# Reading a RimM Surface Through a Three-Helix-Sized Binder

We began with two sequences. The target was ribosome maturation factor RimM, or possibly one domain of it, a bacterial protein that helps assemble the small ribosomal subunit: MIRQEEVYRIGRLGKPHGVKGELSFQFSDDVFDRVDADFLVLEIDGILVPFFMEAYRSRSSEVALVKFADVDTEEQARELTGCSVYFPREHAEADTENASWPEIIGYAVVDAGTGQTVGRIADVDTSTVNTLFAVQTDAGGECLIPASDELVTGVDKAARTLTMTIPDGLLSLD

Against it stood a minibinder of 74 residues, which served as the first current lead: QLTPEERFEALADRLAEVYRNGGDEEEIEELFEQMSDLLEGLSRAAFYRLRSWLFQKFEHDKEANRFFIEALRR

Computed backbone of the complex, before any changes:
């Protein structure tokens, strides 16, 4: 079965569009278009299920209309309304130049200065103009690290690591 | 004795092997028919679990997965 750690969430299915099985798809990551994917992973009853797309067309930078190969009626489409949509991390690796906030959740943060793993990104806080990584340390604490381009020195999607230059005082403020 | 889901998985393993080896079209169709017969008695949740397993079994092979999903609809 497809496992949760093998995927990351990219959006949610909306309402049916028309009577032939098209669905609104609200997405926060356009990775499926960037790597020319022909399937999406839906969560149904706690199960991650692949659905192949016959076609899709963008309506905006955040909304597409999608037609799945095995969804042919409005009733079938309505059954999928509200499903969370995921994308396989392995397929997203084809885009080596772009990583999104949803994609890097769960990545290990490596201190560029020491080479040591600080912890894992548990969340990305965008509630202010200064984006913060919420990093869960091995000791069970949480560290908030600024998500700036100057501090991020490397991303390795295959290893699931984010390398950062971390200011010394930030890790030892306890 | 194997459960219907375990029998489906065993058939899918065999089908993947035949497919990768440039497989005999007749054997592929026979295996598919046996897999389809097992699905008739399965719940919707069991069907989705097997679909997820089949996708991962073929290492995300687009053509293989599309073929099996279309065949299983019949």
């Amino acid at each position: 079965m497809i496992r949760q750690e093998e995927v990351y969430r990219i959006g949610r299915l909306g309402k049916p569009h028309g009577v032939k099985g098209e669905l609104s798809f609200q997405f926060s990551d356009d990775v499926f278009d960037r790597v020319d994917a022909d399937f999406l992973v839906l969560e149904i009853d706690g199960i991650l299920v692949p659905f192949f797309m016959e076609a899709y067309r963008s309506r905006s930078s955040e909304v597409a209309l999608v037609k799945f190969a095995d969804v042919d009626t409005e009733e079938q489409a309505r059954e999928l309304t509200g499903c969370s949509v995921y994308f396989p991390r392995e397929h997203a690796e084809a885009d080596t130049e772009n990583a999104s906030w949803p994609e890097i959740i769960g990545y290990a943060v490596v201190d560029a200065g020491t080479g040591q793993t600080v912890g894992r990104i548990a969340d990305v806080d965008t509630s202010t103009v200064n984006t913060l990584f919420a990093v869960q340390t091995d000791a069970g604490g949480e560290c908030l690290i600024p998500a700036s381009d100057e501090l991020v020195t490397g991303v390795d999607k295959a290893a699931r690591t984010l390398t950062m230059t971390i200011p010394d005082g930030l890790l030892s403020l306890d | 004795q194997l459960t219907p889901e375990e029998r489906f998985e065993a058939l899918a393993d065999r089908l993947a092997e035949v497919y990768r080896n440039g497989g005999d079209e007749e054997e592929i169709e026979e295996l598919f028919e046996q897999m389809s017969d097992l699905l008739e008695g399965l719940s919707r949740a069991a069907f989705y679990r097997l679909r997820s397993w089949l996708f991962q079994k073929f290492e995300h092979d687009k053509e293989a997965n599309r073929f099996f999903i279309e065949a299983l609809r019949r």

The site centered on a greasy stretch of target strand, Ile44 and Ile47 through Phe52, with the target's Phe39 close by. Met1 and Ile2 at the target's N-terminus added more hydrophobic surface. Around this patch sat acidic target residues: Glu6, Asp38, Asp70, Asp72, Glu79 and Glu90.

The binder met this surface mainly with helices 3 and 4. On helix 3, its Tyr48, Arg49 and Phe55 lay against the hydrophobic patch, Arg51 reached Asp70 and the backbone of Pro50, and Ser52 and Gln56 hydrogen-bonded to target backbone. On helix 4, Arg66 paired with Asp38, while Asn65 and Ile69 touched Phe52. Near the C-terminus, Arg73 paired with Asp72.

Everything that follows, structures and effects alike, was calculated from modelled interfaces; nothing was tested at the bench. Each candidate was compared with the current lead, and its mutations were kept only if it took the lead's place.

## 1. R44E + R49Q

The first candidate changed two arginines on binder helix 3, and the predicted effect was negative. The current lead stayed as it was. Arg44 had only grazed the target's Glu79, while Arg49 had packed against Met1 and Ile47. With both mutations in place, the model gave no trustworthy placement for either new side chain, so the new contacts could not be read. One plausible contribution was charge: R44E put an acid near an acidic target residue. The pair was tested together, so the loss could not be divided between them.

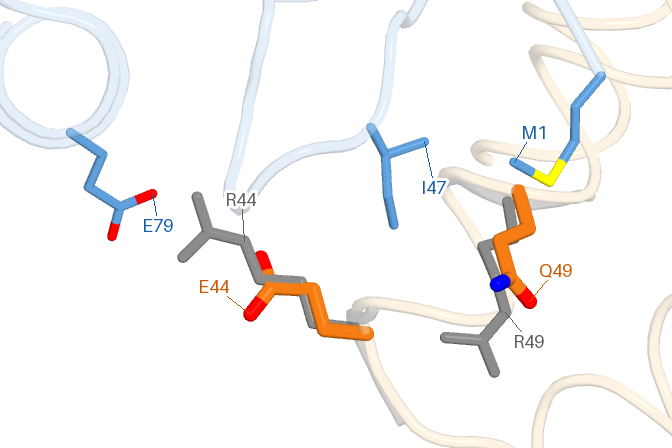
Close-up of R44E + R49Q, with the old side chains in gray, the new ones in orange, and target residues Met1, Ile47 and Glu79 in blue. Here and below, any dashes link polar atoms that lie close in one sampled model; the text goes by what most predictions agree on, which may be fewer bonds.

## 2. Q56N + R73Q

This candidate shortened one amide side chain on helix 3 and replaced a charged residue near the C-terminus. The predicted effect was neutral, and the lead was not replaced. Asn56 still hydrogen-bonded to the backbone of Met1 and to Glu6, though Gln56's bond to the backbone of Ile2 was gone. Gln73 gave up Arg73's salt bridge with Asp72 and its bond to the backbone of the target's Ala69, but made a hydrogen bond to Asp70. Elsewhere, the binder's Lys62 came to rest on Phe39. The polar contacts that survived may have been enough to offset those that were lost.

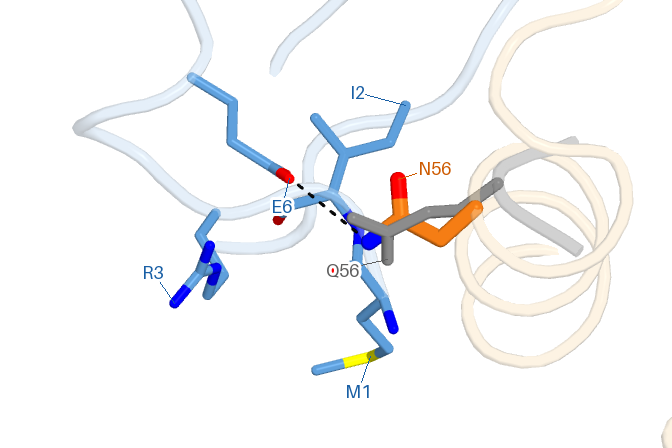
Close-up of Q56N, with target residues Met1, Ile2, Arg3 and Glu6.

## 3. L72F

Here a single mutation on helix 4 swapped leucine for a larger aromatic residue. The predicted effect was positive, and L72F was carried forward into a new current lead. Neither Leu72 nor Phe72 had a steady contact with the target, so the interface contacts did not explain the gain. Because this mutation was made alone, however, the improvement could be assigned to it.

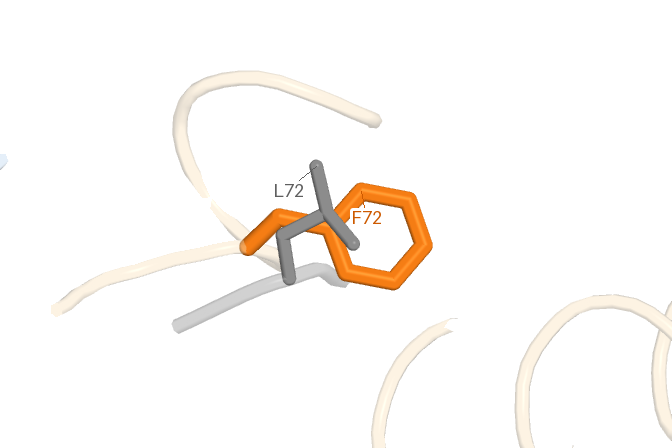
Close-up of L72F, with no target residue close enough to be drawn.

## 4. R51F + R66K

The next candidate altered an arginine on each of the two contacting helices, and the predicted effect was strongly negative. The lead held. Arg51 had packed on Val49 and Pro50, hydrogen-bonded to the backbone of Pro50 and formed a salt bridge with Asp70. Arg66 had rested on Phe52. Neither replacement could be placed with confidence. Phenylalanine carries no charge to pair with Asp70, which probably hurt, while R66K kept its positive charge. Still, the two mutations were never separated.

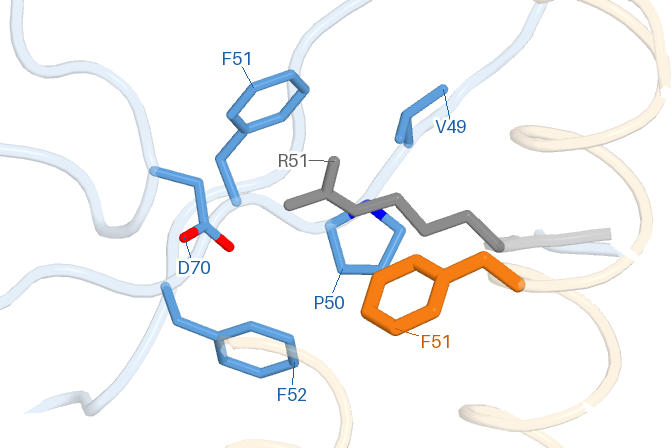
Close-up of R51F, with target residues Val49, Pro50, Phe51, Phe52 and Asp70.

## 5. A45M + R49L

Two hydrophobic side chains were introduced on helix 3 in this candidate. The predicted effect was strongly negative, leaving the current lead in place. Ala45 had made only slight contact with Ile47, and Arg49 had packed on Met1 and Ile47. Both new residues lacked a reliable modelled position. Greasy replacements beside a greasy surface might look attractive, but leucine, like glutamine earlier, removed the positive charge at position 49. That loss may have mattered, although A45M could equally have contributed.

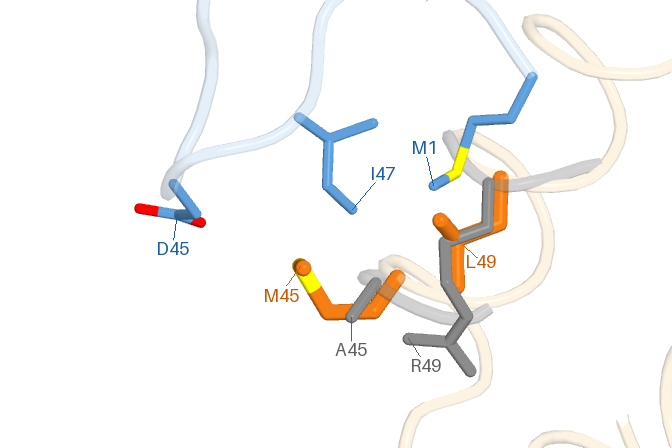
Close-up of A45M + R49L, with target residues Met1, Asp45 and Ile47.

## 6. F55T

This was another single mutation, in the middle of the helix 3 contact surface, and the predicted effect was negative. Phe55 remained in the lead. It had packed on Ile2, Phe39 and Pro50; Thr55 reached only Pro50. Lys62 picked up a contact with Asp38, but this did not rescue the candidate. The likely reason was size: threonine is too small to cover the hydrophobic area that phenylalanine had covered. With no second mutation present, the loss belonged to F55T.

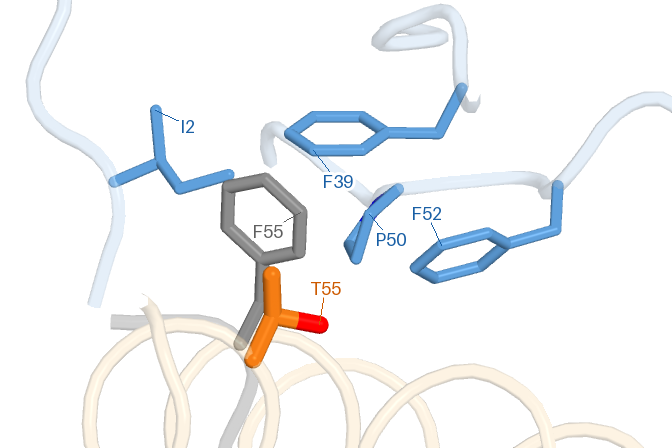
Close-up of F55T, with target residues Ile2, Phe39, Pro50 and Phe52.

## 7. Y48F + F55Q

Two aromatic positions on helix 3 changed together: one lost a hydroxyl, and the other became a polar amide. The predicted effect was strongly negative, and the lead survived unchanged. Tyr48 had lain against Ile44, Ile47 and Val49, with Phe55 on Ile2, Phe39 and Pro50. The model could not settle either new side chain. Polar glutamine was probably a poor match for the hydrophobic surface under position 55, in keeping with the F55T result. What Y48F did by itself remained unknown.

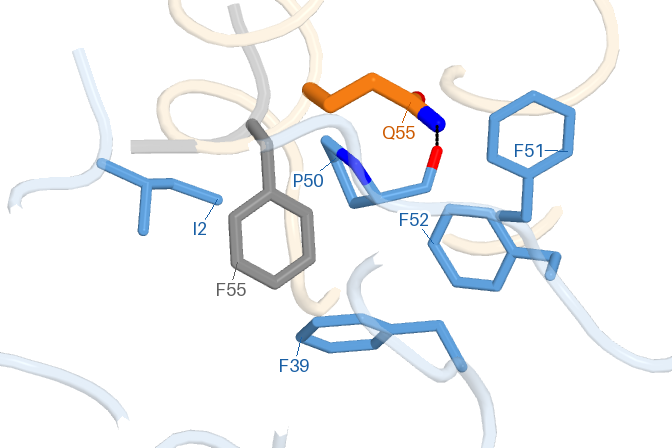
Close-up of F55Q, with target residues Ile2, Phe39, Pro50, Phe51 and Phe52.

## 8. R51S + Q56R

This candidate removed one arginine from helix 3 and added another a little farther along. The predicted effect was negative, so neither mutation was kept. Ser51 only skimmed Val49 and Pro50, losing Arg51's salt bridge with Asp70 and its bond to the backbone of Pro50. Arg56 gained a salt bridge with Glu6, packed on Met1, Ile2 and Glu6, and kept a hydrogen bond to the backbone of Met1. There were losses elsewhere too, including the salt bridge between the binder's Arg44 and the target's Asp45. The new charge pair at Glu6 apparently did not repay the loss of the one at Asp70.

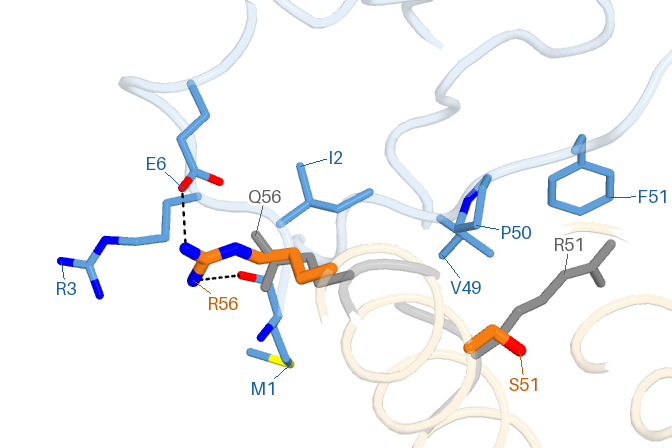
Close-up of R51S + Q56R, with target residues Met1, Ile2, Arg3, Glu6, Val49, Pro50 and Phe51.

## 9. R51K + R73I

Position 51 now received a milder change, joined by a hydrophobic residue at position 73. The predicted effect was negative again, and the current lead went on unaltered. Lys51 kept the packing on Val49 and Pro50 and the hydrogen bond to the backbone of Pro50, but the salt bridge with Asp70 disappeared. Ile73 packed on Pro50 and Phe52, giving up all of Arg73's polar contacts. His60 gained a hydrogen bond to Glu90, while Arg66 lost its packing on Phe52. The clearest common thread was weaker charge pairing with the target's acidic loop, though the two mutations shared the blame.

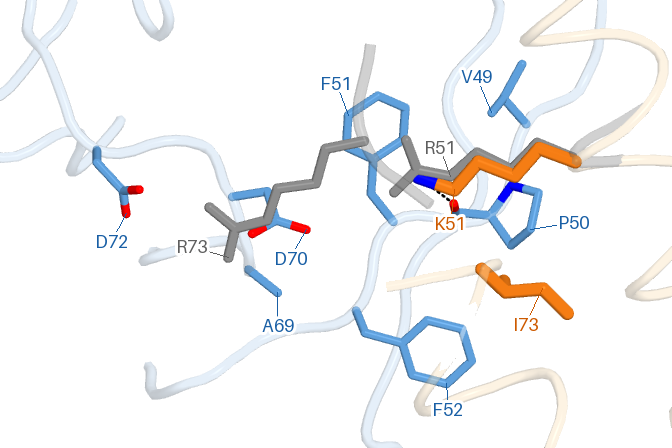
Close-up of R51K + R73I, with target residues Val49, Pro50, Phe51, Phe52, Ala69, Asp70 and Asp72.

## 10. R49W + H60I

A bulky aromatic residue went in at position 49, and an aliphatic one replaced a histidine in the loop between helices 3 and 4. The predicted effect was strongly negative, and the lead kept both original residues. Arg49 had packed on Met1 and Ile47, and His60 had just touched Glu90. Neither new side chain had a dependable pose. Tryptophan, leucine and glutamine all lacked arginine's positive charge, which may be why none had served at position 49. Each had been tested with a partner, so this stayed an inference.

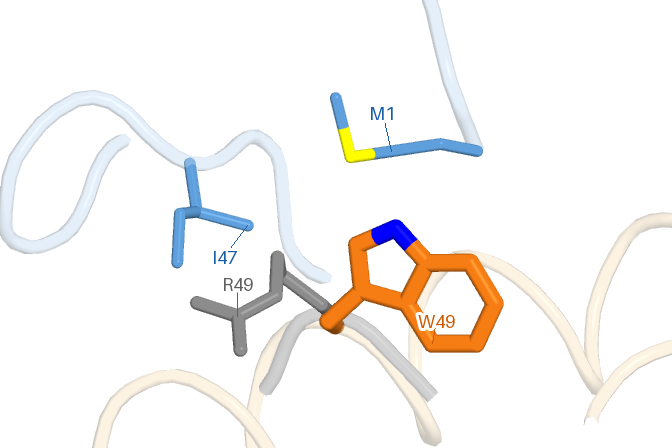
Close-up of R49W, with target residues Met1 and Ile47.

## 11. S52R + I69M

This candidate enlarged a small polar residue on helix 3 and changed a hydrophobic one on helix 4. The predicted effect was neutral, so the lead was retained. Ser52 had packed on Met1 and hydrogen-bonded to the backbone of Ile2 and Leu48. Arg52 lost both bonds but packed on Met1, Ile47 and Pro50. Met69 still covered Phe52, though no longer Pro50. Tyr48, Arg49 and Arg51 each gave up some packing as well. The broader reach of Arg52 may have compensated for its missing hydrogen bonds.

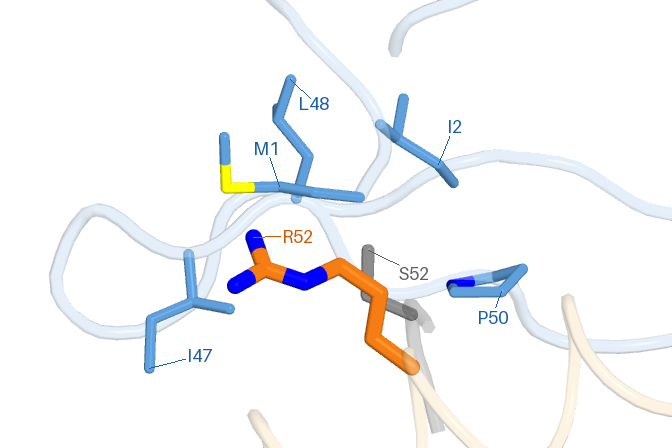
Close-up of S52R, with target residues Met1, Ile2, Ile47, Leu48 and Pro50.

## 12. R44D + I69F

Position 44 became acidic here, and position 69 became aromatic. The predicted effect was positive, and both mutations entered the new current lead. Asp44 lost the salt bridge that Arg44 had made with the target's Asp45 and found no steady contact to replace it. Phe69 packed on Phe52 and on the target's Ala69 and Asp70, whereas Ile69 had packed on Pro50 and Phe52. The larger aromatic side chain was the likelier source of the gain, but the pair was not separated.

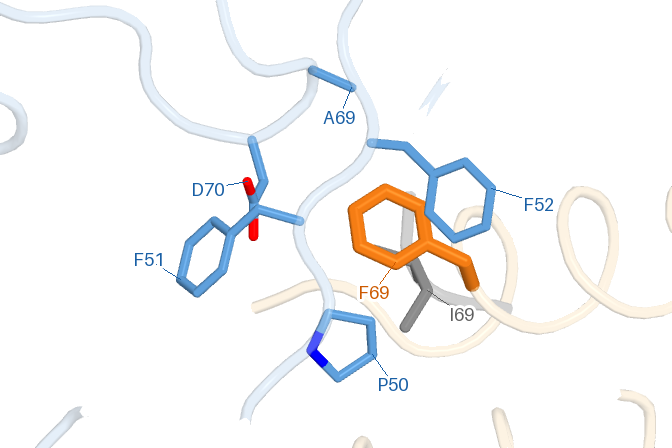
Close-up of I69F, with target residues Pro50, Phe51, Phe52, Ala69 and Asp70.

## 13. D44R + F67V

This candidate restored arginine at position 44 and trimmed a helix 4 residue that had no steady target contact. The predicted effect was positive, and D44R + F67V was carried forward. Arg44 now formed a salt bridge with Glu79, a sensible match of opposite charges. Val67, like Phe67 before it, made no steady contact with the target, so its share of the improvement could not be read from the interface.

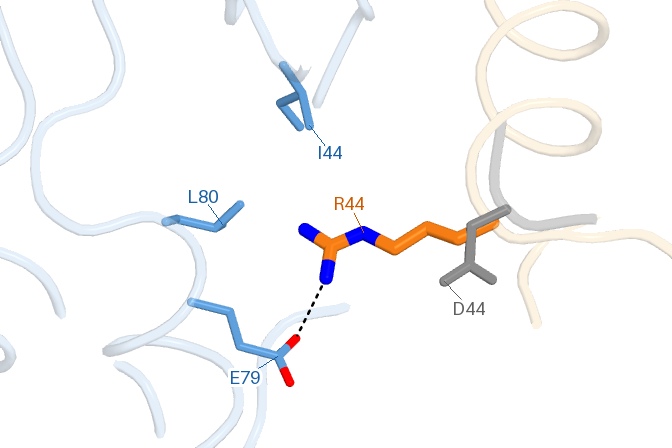
Close-up of D44R, with target residues Ile44, Glu79 and Leu80.

## 14. T3S + S52A

One mutation lay far from the contacts, near the binder's N-terminus; the other removed a hydroxyl from helix 3. The predicted effect was strongly negative, and the current lead stood. Residue 3 had no steady target contact in either form. Ala52 lost Ser52's hydrogen bonds to the backbone of Ile2 and Leu48 and merely brushed Leu48 and Pro50. Arg52 had lost those bonds too, but it had gained packing. Alanine, small and nonpolar, offered neither, which probably explained much of the decline.

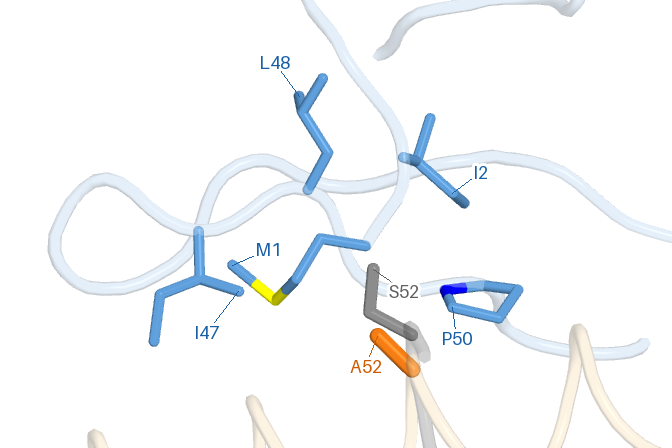
Close-up of S52A, with target residues Met1, Ile2, Ile47, Leu48 and Pro50.

## 15. A45M + R73H

Methionine returned at position 45, this time with histidine at position 73. The predicted effect was strongly negative, and neither mutation was adopted. Met45 now had a readable pose, packed on Ile44, Asp45 and Ile47, so it made more contact than Ala45 had. His73 still packed on Asp70 but lost Arg73's salt bridge with Asp72 and its hydrogen bond to the backbone of the target's Ala69. Those polar losses may have contributed, but the contacts did not fully account for so large a drop.

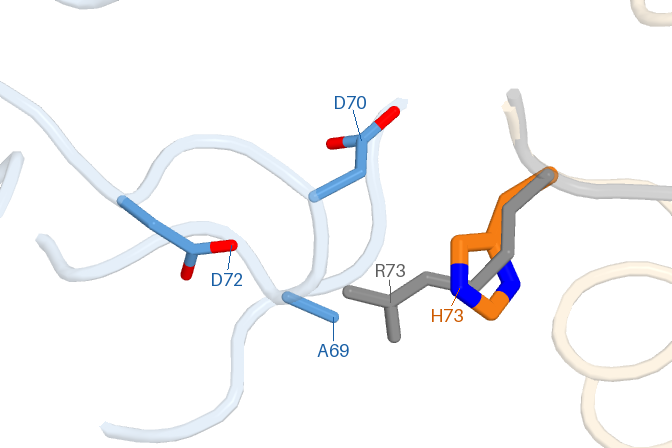
Close-up of R73H, with target residues Ala69, Asp70 and Asp72.

## 16. F32I + N65A

This candidate paired a helix 2 mutation away from the target with a polar-to-small change on helix 4. The predicted effect was strongly negative, and the lead remained. Position 32 had no steady target contact before or after. Ala65 packed on Phe52, which Asn65 had barely reached. Meanwhile, Tyr48 lost contact with Phe51, Arg51 with Pro50 and Phe55 with Ile2. The local gain at position 65 did not explain the overall loss.

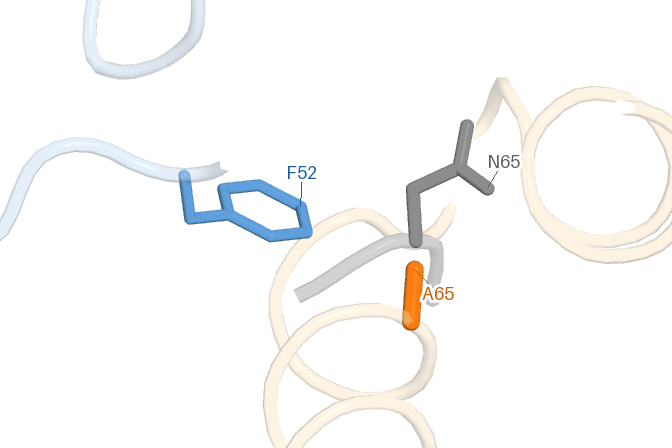
Close-up of N65A, with target residue Phe52.

## 17. N65A + F68L

The same alanine was tried alongside a smaller hydrophobic residue at position 68. The predicted effect was negative, and the current lead was kept. Ala65 again packed on Phe52, while position 68 had no steady target contact in either form. Arg51 lost its hydrogen bond to the backbone of Pro50, Phe55 lost Ile2, and Phe69 exchanged Asp70 for Pro50. Those losses may have outweighed the small gain at Phe52, but the separate effects of the two mutations stayed unresolved.

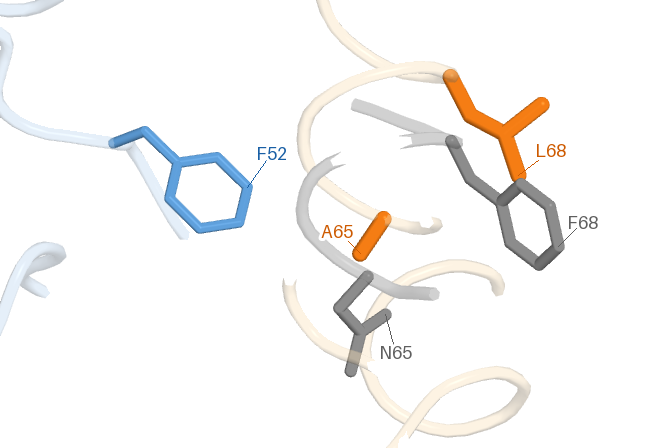
Close-up of N65A + F68L, with target residue Phe52.

## The design that came through

The overall best was the candidate from trial 13. It differed from the starting design by F67V, I69F and L72F, with arginine back at position 44. Its predicted effect relative to the start was strongly positive, and its modelled interface was confident: QLTPEERFEALADRLAEVYRNGGDEEEIEELFEQMSDLLEGLSRAAFYRLRSWLFQKFEHDKEANRVFFEAFRR

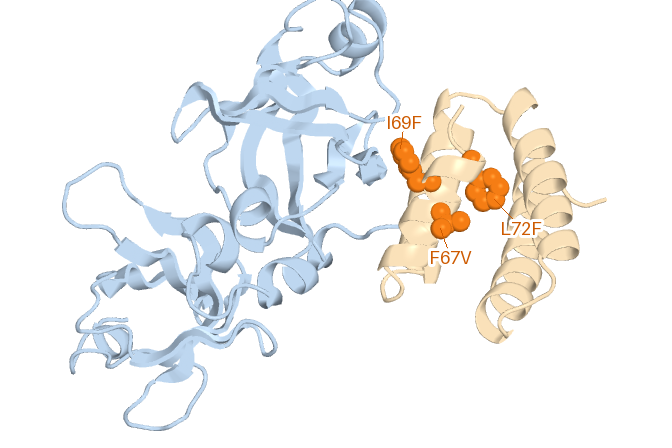
The whole final complex, with the target in pale blue, the binder in pale orange, and the side chains that differ from the start as orange spheres.

## What this target wants from a binder

The predictions favored a hydrophobic core ringed by positive charge. At its center, position 55 needed a large aromatic side chain to cover Ile2, Phe39, Pro50 and Phe52; threonine alone was enough to lower the prediction. Tyr48 covered the neighboring strand, but its only replacement was tested alongside F55Q. Phenylalanine at position 69 was favored for its contact with Phe52 and the nearby loop, with some doubt because it arrived with R44D.

Around that core, arginine was the best-supported choice at position 51. Phenylalanine, serine and lysine all did worse there, and all lost the salt bridge with Asp70, though each had a partner mutation. Arginine was also preferred at position 49 over glutamine, leucine and tryptophan, with the same caution. At position 44, arginine could pair with Glu79, but the evidence was mixed. At position 73, a side chain able to keep polar contact with the acidic loop looked wiser than isoleucine or histidine; glutamine was tolerated.

Position 52 appeared to need either serine's backbone hydrogen bonds or a longer side chain's packing, and alanine supplied neither. Gln56 suited the Met1 backbone and Glu6, and asparagine seemed an acceptable substitute. Methionine at position 45 and alanine at position 65 were best avoided, even though each could add contact, because every candidate carrying them fell behind.

Finally, not every gain came from touching the target. L72F improved the prediction alone without a steady contact, a reminder to judge the whole binder as well as its interface.